# A nanobody interface on a bacterial 4a-hydroxytetrahydrobiopterin dehydratase

A histidine on one helix of the bacterial 4a-hydroxytetrahydrobiopterin dehydratase lay at the centre of the modelled site, where several nanobody side chains converged on its ring. Changes to this nanobody were tried in succession, each on the best design so far. Every structure and every effect on binding described here was predicted by computation, and none was measured.

Target sequence: MTWQTTHNALEKNFTFENFAQAVAFVNHVAHIAETLNHHPDLFVHDYNHVRIRTTTHDQGGITQKDHDLADRIDRLSTDHRT

Starting nanobody sequence: QVQLVESGGGSVQAGGSLRLSCAASGVTSRIGLMGWFRQAPGKQREFVAAIIIRDGVTYYADSVKGRFTITRDNAKNTMYLQMDSLKPEDTAVYYCNALVSRGEGRRALYWGQGTQVTVSS

Co-folded model of the target and the binder:
């Protein structure tokens, strides 16, 4: 799975075994975002799905800040090659 | 499956130190992140610290920066939380967790049972 470009943002979907796991993952992402001072949209939906969407609003689209955030989120997992 | 077992909790006076351990067993090769959350009575479970297995980068909640240190022993699949300069507000049940890739974009996040930390003034 890779980050997709949709409407001037990077977007990726993640699936967990249950709601509690999805929420815990969102908390990990939130702290990465705070460390980078760059905050994505985080959407927990359909019980165990998380959608993450990042863009740079004051620049009107995707910047290096969005790519840096996306890369850090991918490093949370060993599944970075797909 | 991954199993997580915490240890090292206990009671200390303010200003003291504790070291928590979280040992991972089972299918551990796909763990990408290990972390700590805590929950005080009547409060929501909150993030404390995490370490990225691949590159060793660490993240901390603002409330613990400079006082807590997260590390990992690669040989033992064990994560540690060194807690120094403890304050009464650090009193909580501490839970470790591990984020595991299940392949095909799927993830799982496993929790330990928790260990109690009590800091007396």
């Amino acid at each position: 799975m890779t980050w997709q470009t949709t409407h001037n943002a990077l977007e990726k979907n993640f699936t967990f075994e249950n709601f509690a796991q999805a929420v815990a993952f969102v908390n990990h992402v939130a702290h990465i975002a705070e460390t980078l001072n760059h905050h994505p949209d985080l959407f927990v939906h359909d019980y165990n799905h998380v959608r993450i969407r990042t863009t740079t609003h004051d620049q009107g689209g995707i910047t290096q800040k969005d790519h840096d955030l996306a890369d850090r989120i991918d490093r949370l997992s060993t599944d970075h090659r797909t | 499956q991954v199993q997580l077992v915490e240890s090292g909790g206990g009671s200390v006076q303010a200003g003291g130190s504790l070291r928590l351990s979280c040992a991972a067993s089972g299918v551990t090769s796909r763990i990408g992140l290990m972390g700590w959350f805590r929950q005080a009575p009547g409060k929501q479970r909150e993030f404390v610290a995490a370490i990225i297995i691949r590159d060793g980068v660490t993240y901390y909640a603002d409330s613990v920066k400079g006082r807590f240190t997260i590390t990992r022993d690669n040989a033992k699949n064990t994560m540690y939380l060194q807690m120094d300069s403890l304050k009464p507000e650090d009193t909580a049940v501490y839970y470790c967790n591990a984020l595991v890739s299940r392949g095909e974009g799927r993830r799982a996040l496993y929790w330990g049972q928790g260990t109690q930390v009590t800091v007396s003034s």

Residues are numbered sequentially along each chain, without an antibody numbering scheme.

## The helical face around His28

The central histidine, His28, was surrounded by the nanobody's Leu33, Phe37 and Phe47 and hydrogen-bonded to its Asn97. To one side, CDR2 lay against the target's Arg72 and Arg75. To the other, CDR3 ran past target residues Phe14 to Glu17.

The first mutant, Leu33Ile/Leu99Phe/Tyr110Glu, was less likely to bind than the starting design, by the model. Leu33, in CDR1, had packed against the target's His28 and Leu76, and Leu99, in CDR3, against its Phe25 and Leu76. Tyr110 had only grazed the target's Glu17. The mutant could not be placed reliably on the target. A phenylalanine may have crowded the hydrophobic centre, or the new glutamate may have been repelled by Glu17, but the effects could not be separated.

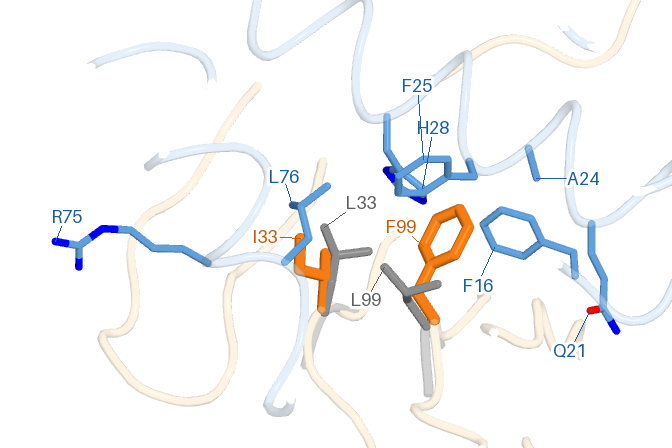
Leu99Phe and Leu33Ile overlaid on the earlier pose near target Phe25, His28 and Leu76, with old side chains in gray, new ones in orange and target residues in blue. Here and below, any dashes link polar atoms that lie close in one sampled model; only those that persist from model to model count as bonds in the text.

With Tyr59Gln, computed binding went down. This CDR2 tyrosine had rested its ring on the target's Ile32 and Thr35 while hydrogen-bonding to Arg72, and no dependable pose was found without it. Glutamine can form hydrogen bonds but has no broad, flat surface, which suggested that the ring or its reach mattered. The starting design was retained.

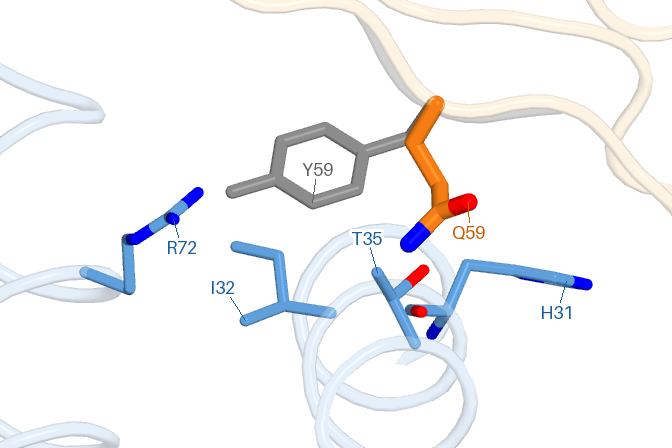
Tyr59Gln overlaid on the earlier pose, with target His31, Ile32, Thr35 and Arg72.

## The flanks at Glu17 and Arg75

Ala108Ser raised computed binding. The CDR3 alanine had simply packed against the target's Glu17, whereas serine kept that contact and added a hydrogen bond. A hydroxyl is a compact partner for a carboxylate, and this probably explained the gain, which came even though the nanobody's Arg107 lost its salt bridge to the target's Asp79. The mutant became the best design so far.

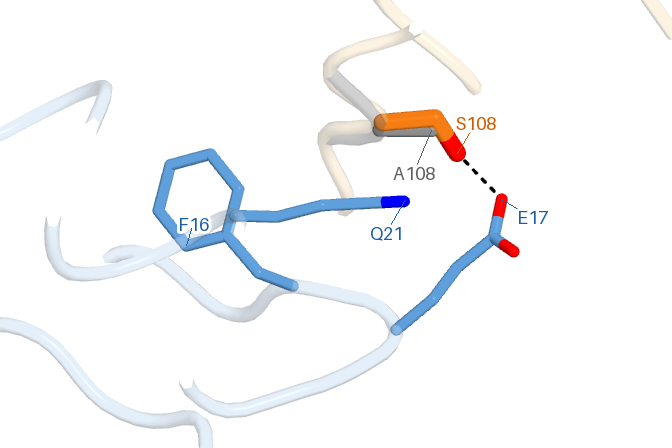
Ala108Ser beside target Phe16, Glu17 and Gln21.

Ile52Gly made the nanobody far less likely to bind, by the model. The CDR2 isoleucine had lain against the target's Arg75 and Leu76, and the glycine mutant had no well-defined placement. Removing the side chain presumably left a gap and may also have loosened the loop.

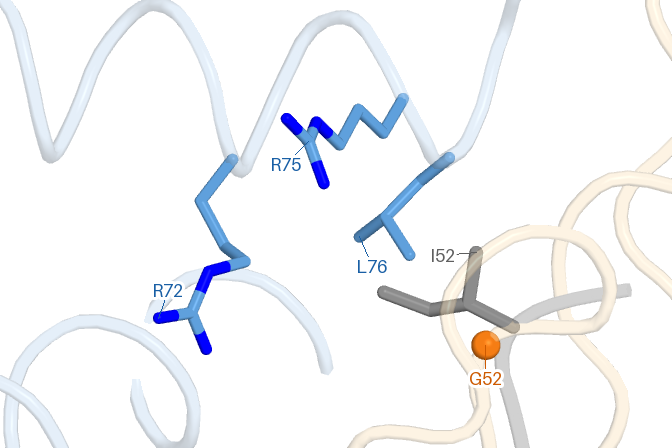
Ile52Gly with target Arg72, Arg75 and Leu76.

For Arg54Met/Asn97Leu/Gly105His, computed binding fell sharply. Arg54, in CDR2, had packed on the target's Arg75 and His80, despite sharing the arginine's positive charge. In CDR3, Asn97 had hydrogen-bonded to the target's His28, and Gly105 had made a backbone hydrogen bond with its Thr15. The mutant gave no trustworthy pose. Any relief of charge repulsion may have been outweighed by depriving His28 of a polar partner or by restricting the loop at the glycine, although no change was tested alone.

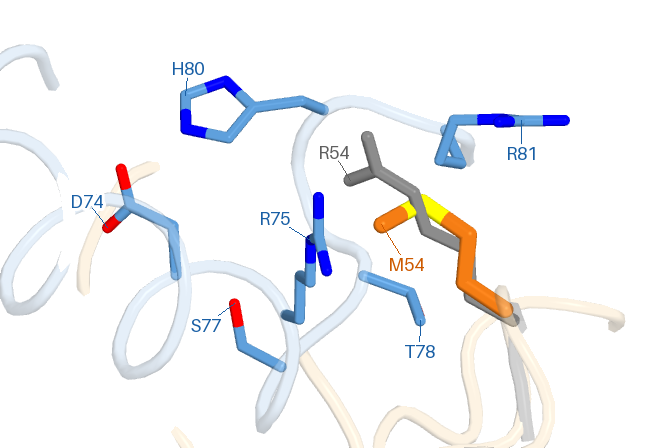
Arg54Met near target Asp74, Arg75, Thr78 and His80.

Ser108Asp also sent computed binding steeply down. The serine had hydrogen-bonded to the target's Glu17, and with aspartate the complex could no longer be modelled with confidence. Aspartate is only a little larger, so the likeliest cause was a negative charge placed where a hydrogen-bond donor had faced a carboxylate. Ser108 stayed.

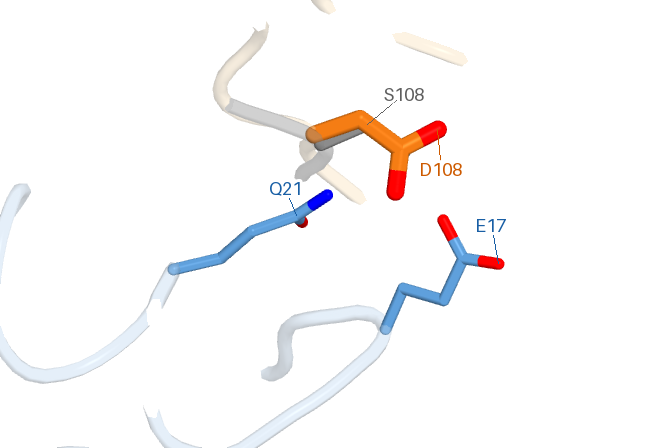
Ser108Asp with target Glu17 and Gln21.

## The aromatic patch and its neighbours

The mutant Ile52Tyr/Val57Ile/Arg107Leu was more likely to bind, by the model. Tyr52 kept the isoleucine's contacts with the target's Arg75 and Leu76, extended to Ile32 and Arg72, and hydrogen-bonded to the Arg72 backbone. Position 57, also in CDR2, only brushed Arg72 with either side chain.

In CDR3, Arg107 had lain on the target's Phe14 and Phe16, close to the like-charged Lys12. Leucine kept this packing and the backbone hydrogen bond to Thr15, removed the charge and also reached the target's Phe25. Nearby, the nanobody's Ser101 settled against the target's Ser77. Leucine was a plausible match for a cluster of phenylalanines, but the gain could be assigned only to the three changes together, and all were carried forward.

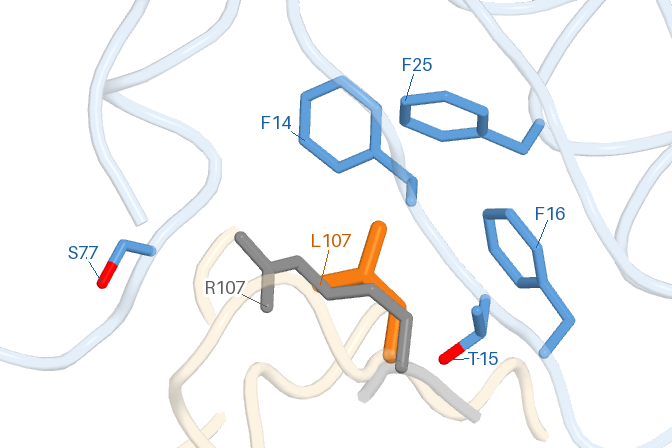
Arg107Leu among target Phe14, Thr15, Phe16 and Phe25.

Leu33Ile on its own left computed binding about the same. Like leucine, isoleucine packed on the target's His28 and Leu76. Backbone hydrogen bonds appeared from nanobody residues 32 and 33 to Leu76, and from Arg30 to the target's Thr78. In exchange, the nanobody's Phe47 lost contact with His28 and its Ser101 with Ser77, so gains and losses may have cancelled. Leu33 was kept. This tolerance suggested that the other changes had harmed the first mutant, although the background differed.

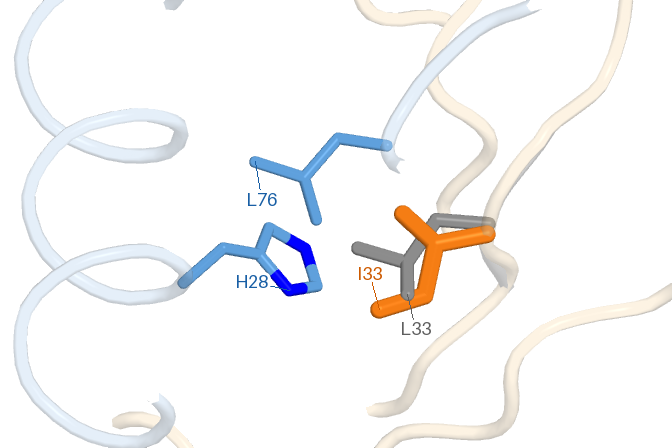
Leu33Ile between target His28 and Leu76.

Computed binding went down with Arg106Val, and the change was discarded. Both side chains made only marginal contact with the target's Thr15, so the contacts did not explain the result.

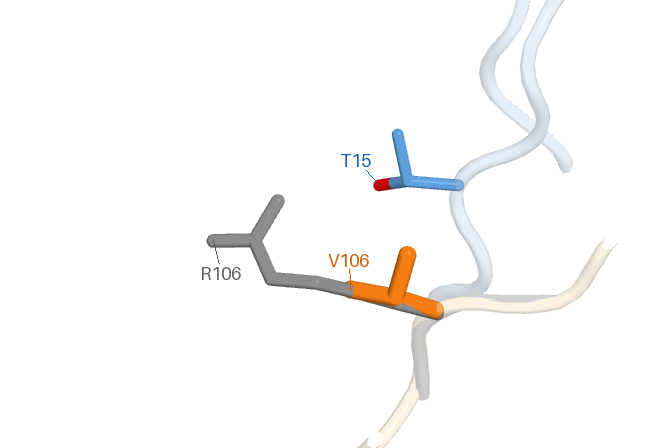
Arg106Val next to target Thr15.

## The polar rim from Arg72 to Asp79

Ala50Asn/Asp55Tyr/Ser108Ile produced a large drop in computed binding. In CDR2, Ala50 had just touched the target's His28, while Asp55 had formed salt bridges with its Arg72 and Arg75. Ser108 had supplied the hydrogen bond to Glu17. No reliable complex emerged for the mutant. Tyrosine could not offer aspartate's charge, nor isoleucine serine's hydroxyl, and asparagine added bulk near His28, so any of the changes might have contributed.

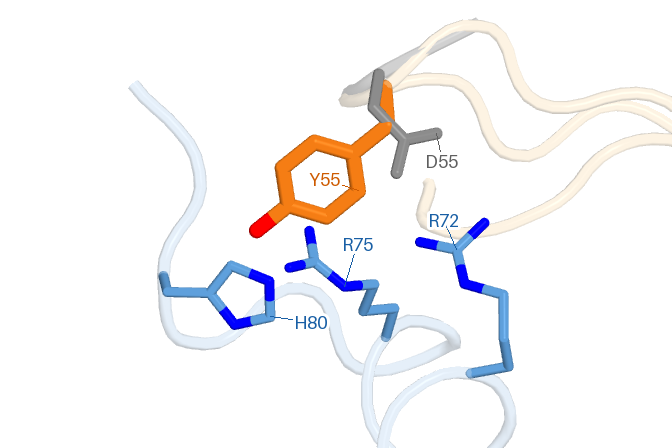
Asp55Tyr overlaid on the earlier pose, near target Arg72, Arg75 and His80.

By the model, Ser101Glu was less likely to bind than the best design so far. The CDR3 serine had packed on the target's Ser77. Glutamate kept that contact and added a hydrogen bond to it, but also came up against the target's Asp79. Repulsion between the carboxylates probably cost more than the new bond returned.

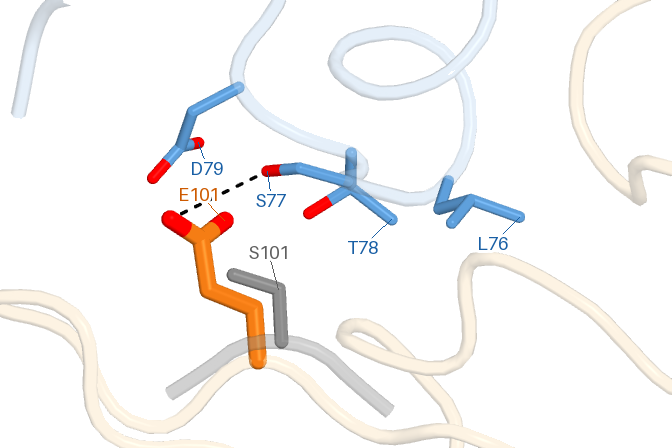
Ser101Glu alongside target Ser77, Thr78 and Asp79.

With Gly32Asp, computed binding went down a long way. This CDR1 glycine had lightly touched the target's Arg75, Leu76 and Thr78, and the mutant had no convincing pose. The nearby arginine might have seemed a natural partner for aspartate, but there may have been no room for a side chain, or the loop may have needed glycine's conformational freedom.

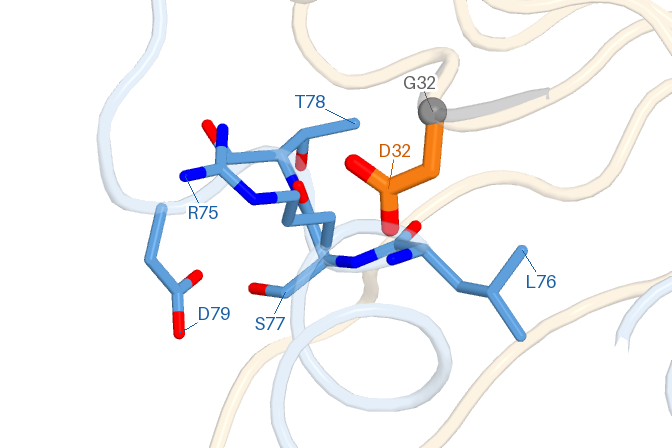
Gly32Asp overlaid on the earlier pose, with target residues Arg75 to Asp79.

Arg30Ala made no appreciable difference to computed binding. The arginine, in CDR1, had only skimmed the target's Thr78, and alanine made no consistent contact, as would be expected of a peripheral position. None of these changes at the rim was adopted.

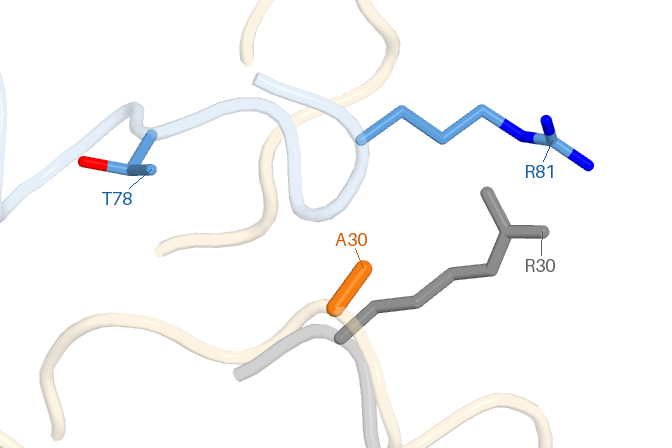
Arg30Ala near target Thr78 and Arg81.

## Packing against the strand and helices

Leu107Pro was much less likely to bind, by the model. Proline still touched the target's Phe14 and Phe16, and now also Ser77, but it lost leucine's contact with Phe25 and the backbone hydrogen bond to Thr15. Proline has no amide hydrogen and constrains the main chain, so it probably could not pair with the target's strand as arginine and leucine both had.

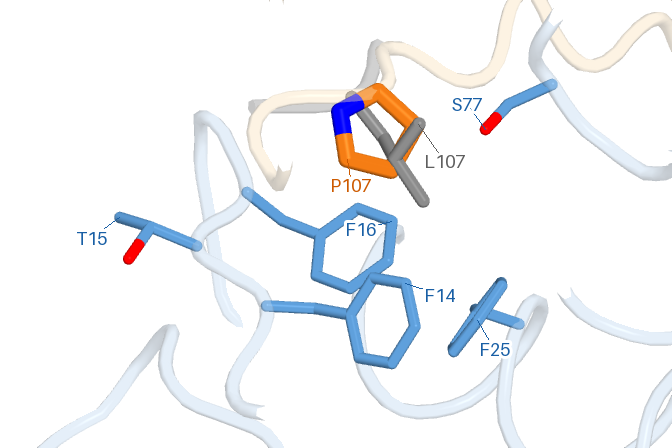
Leu107Pro with target Phe14, Thr15, Phe16, Phe25 and Ser77.

Computed binding dropped markedly for Leu33Met/Glu104Trp/Ser108Phe. Leu33 had packed on the target's His28 and Leu76, Glu104 in CDR3 had grazed its Met1, and Ser108 had hydrogen-bonded to its Glu17. The mutant's position on the target was uncertain. Loss of the serine hydroxyl fitted the earlier results at position 108, but the methionine or the bulky tryptophan could also have been responsible. The best design so far was unchanged.

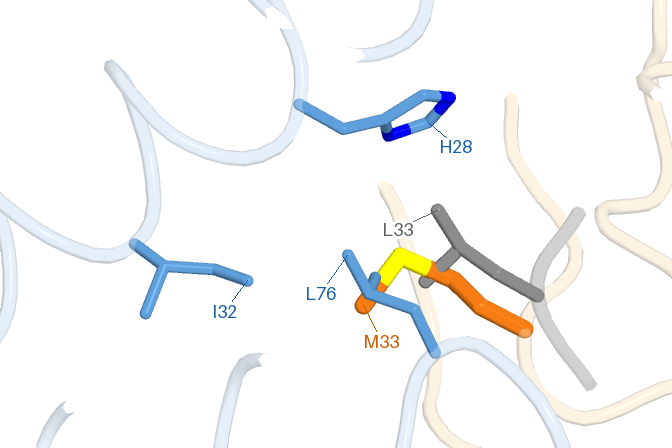
Leu33Met near target His28, Ile32 and Leu76.

With Tyr52Val, computed binding went up greatly. Tyrosine had touched the target's Ile32, Arg72, Arg75 and Leu76 and hydrogen-bonded to the Arg72 backbone, whereas valine packed only on Arg75. Elsewhere, the nanobody's Arg54 came to rest on Arg75, and its Ser101 moved from the target's Ser77 to hydrogen-bond with both the side chain and backbone of Thr78. The smaller residue may have let the nanobody seat more favourably, while still filling space that glycine had left empty. The tyrosine's many contacts had been a poor guide to its worth, and valine was kept.

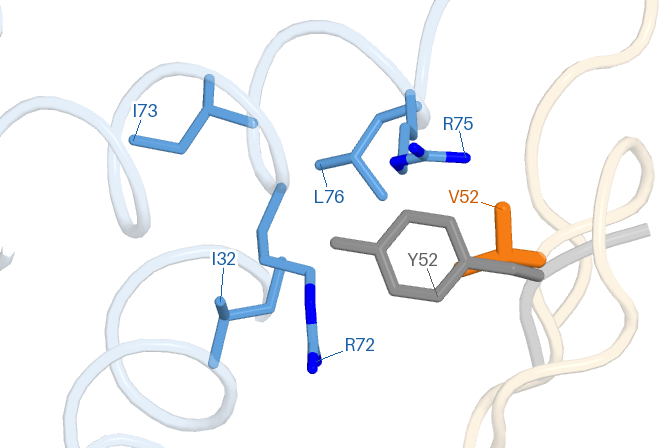
Tyr52Val with target Ile32, Arg72, Arg75 and Leu76.

## The interface as a whole

This last mutant was the best design overall. It differed from the start by Ile52Val/Val57Ile/Arg107Leu/Ala108Ser, had a confidently modelled interface and was far more likely to bind, by the model.

Final nanobody sequence: QVQLVESGGGSVQAGGSLRLSCAASGVTSRIGLMGWFRQAPGKQREFVAAIVIRDGITYYADSVKGRFTITRDNAKNTMYLQMDSLKPEDTAVYYCNALVSRGEGRLSLYWGQGTQVTVSS

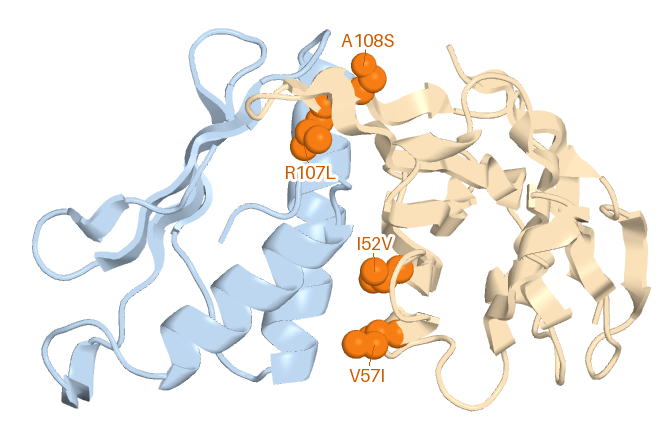
The final complex, with the target in pale blue, the nanobody in pale orange and the side chains that differ from the start as orange spheres.

On the helical face, the predictions favoured a hydrophobic surface over the target's Phe25, His28 and Leu76. The nanobody supplied it with leucine or isoleucine at 33, Leu99, Phe37 and Phe47, while Asn97 gave His28 a polar partner. Several of these were retained without being tested individually. Beside the target's Arg72 and Arg75, the predictions favoured tyrosine over glutamine at nanobody position 59 and a compact branched residue at 52, with Asp55 providing the opposite charge.

Along the target's Phe14 to Glu17, the favoured CDR3 paired its backbone with Thr15 through positions 105 and 107, laid Leu107 on the phenylalanines and offered Glu17 a small hydroxyl at 108. Serine at 101 suited the loop around the target's Thr78. The predictions disfavoured acidic side chains at nanobody positions 32, 101 and 108, proline at 107, valine at 106, and either no side chain or a bulky tyrosine at 52.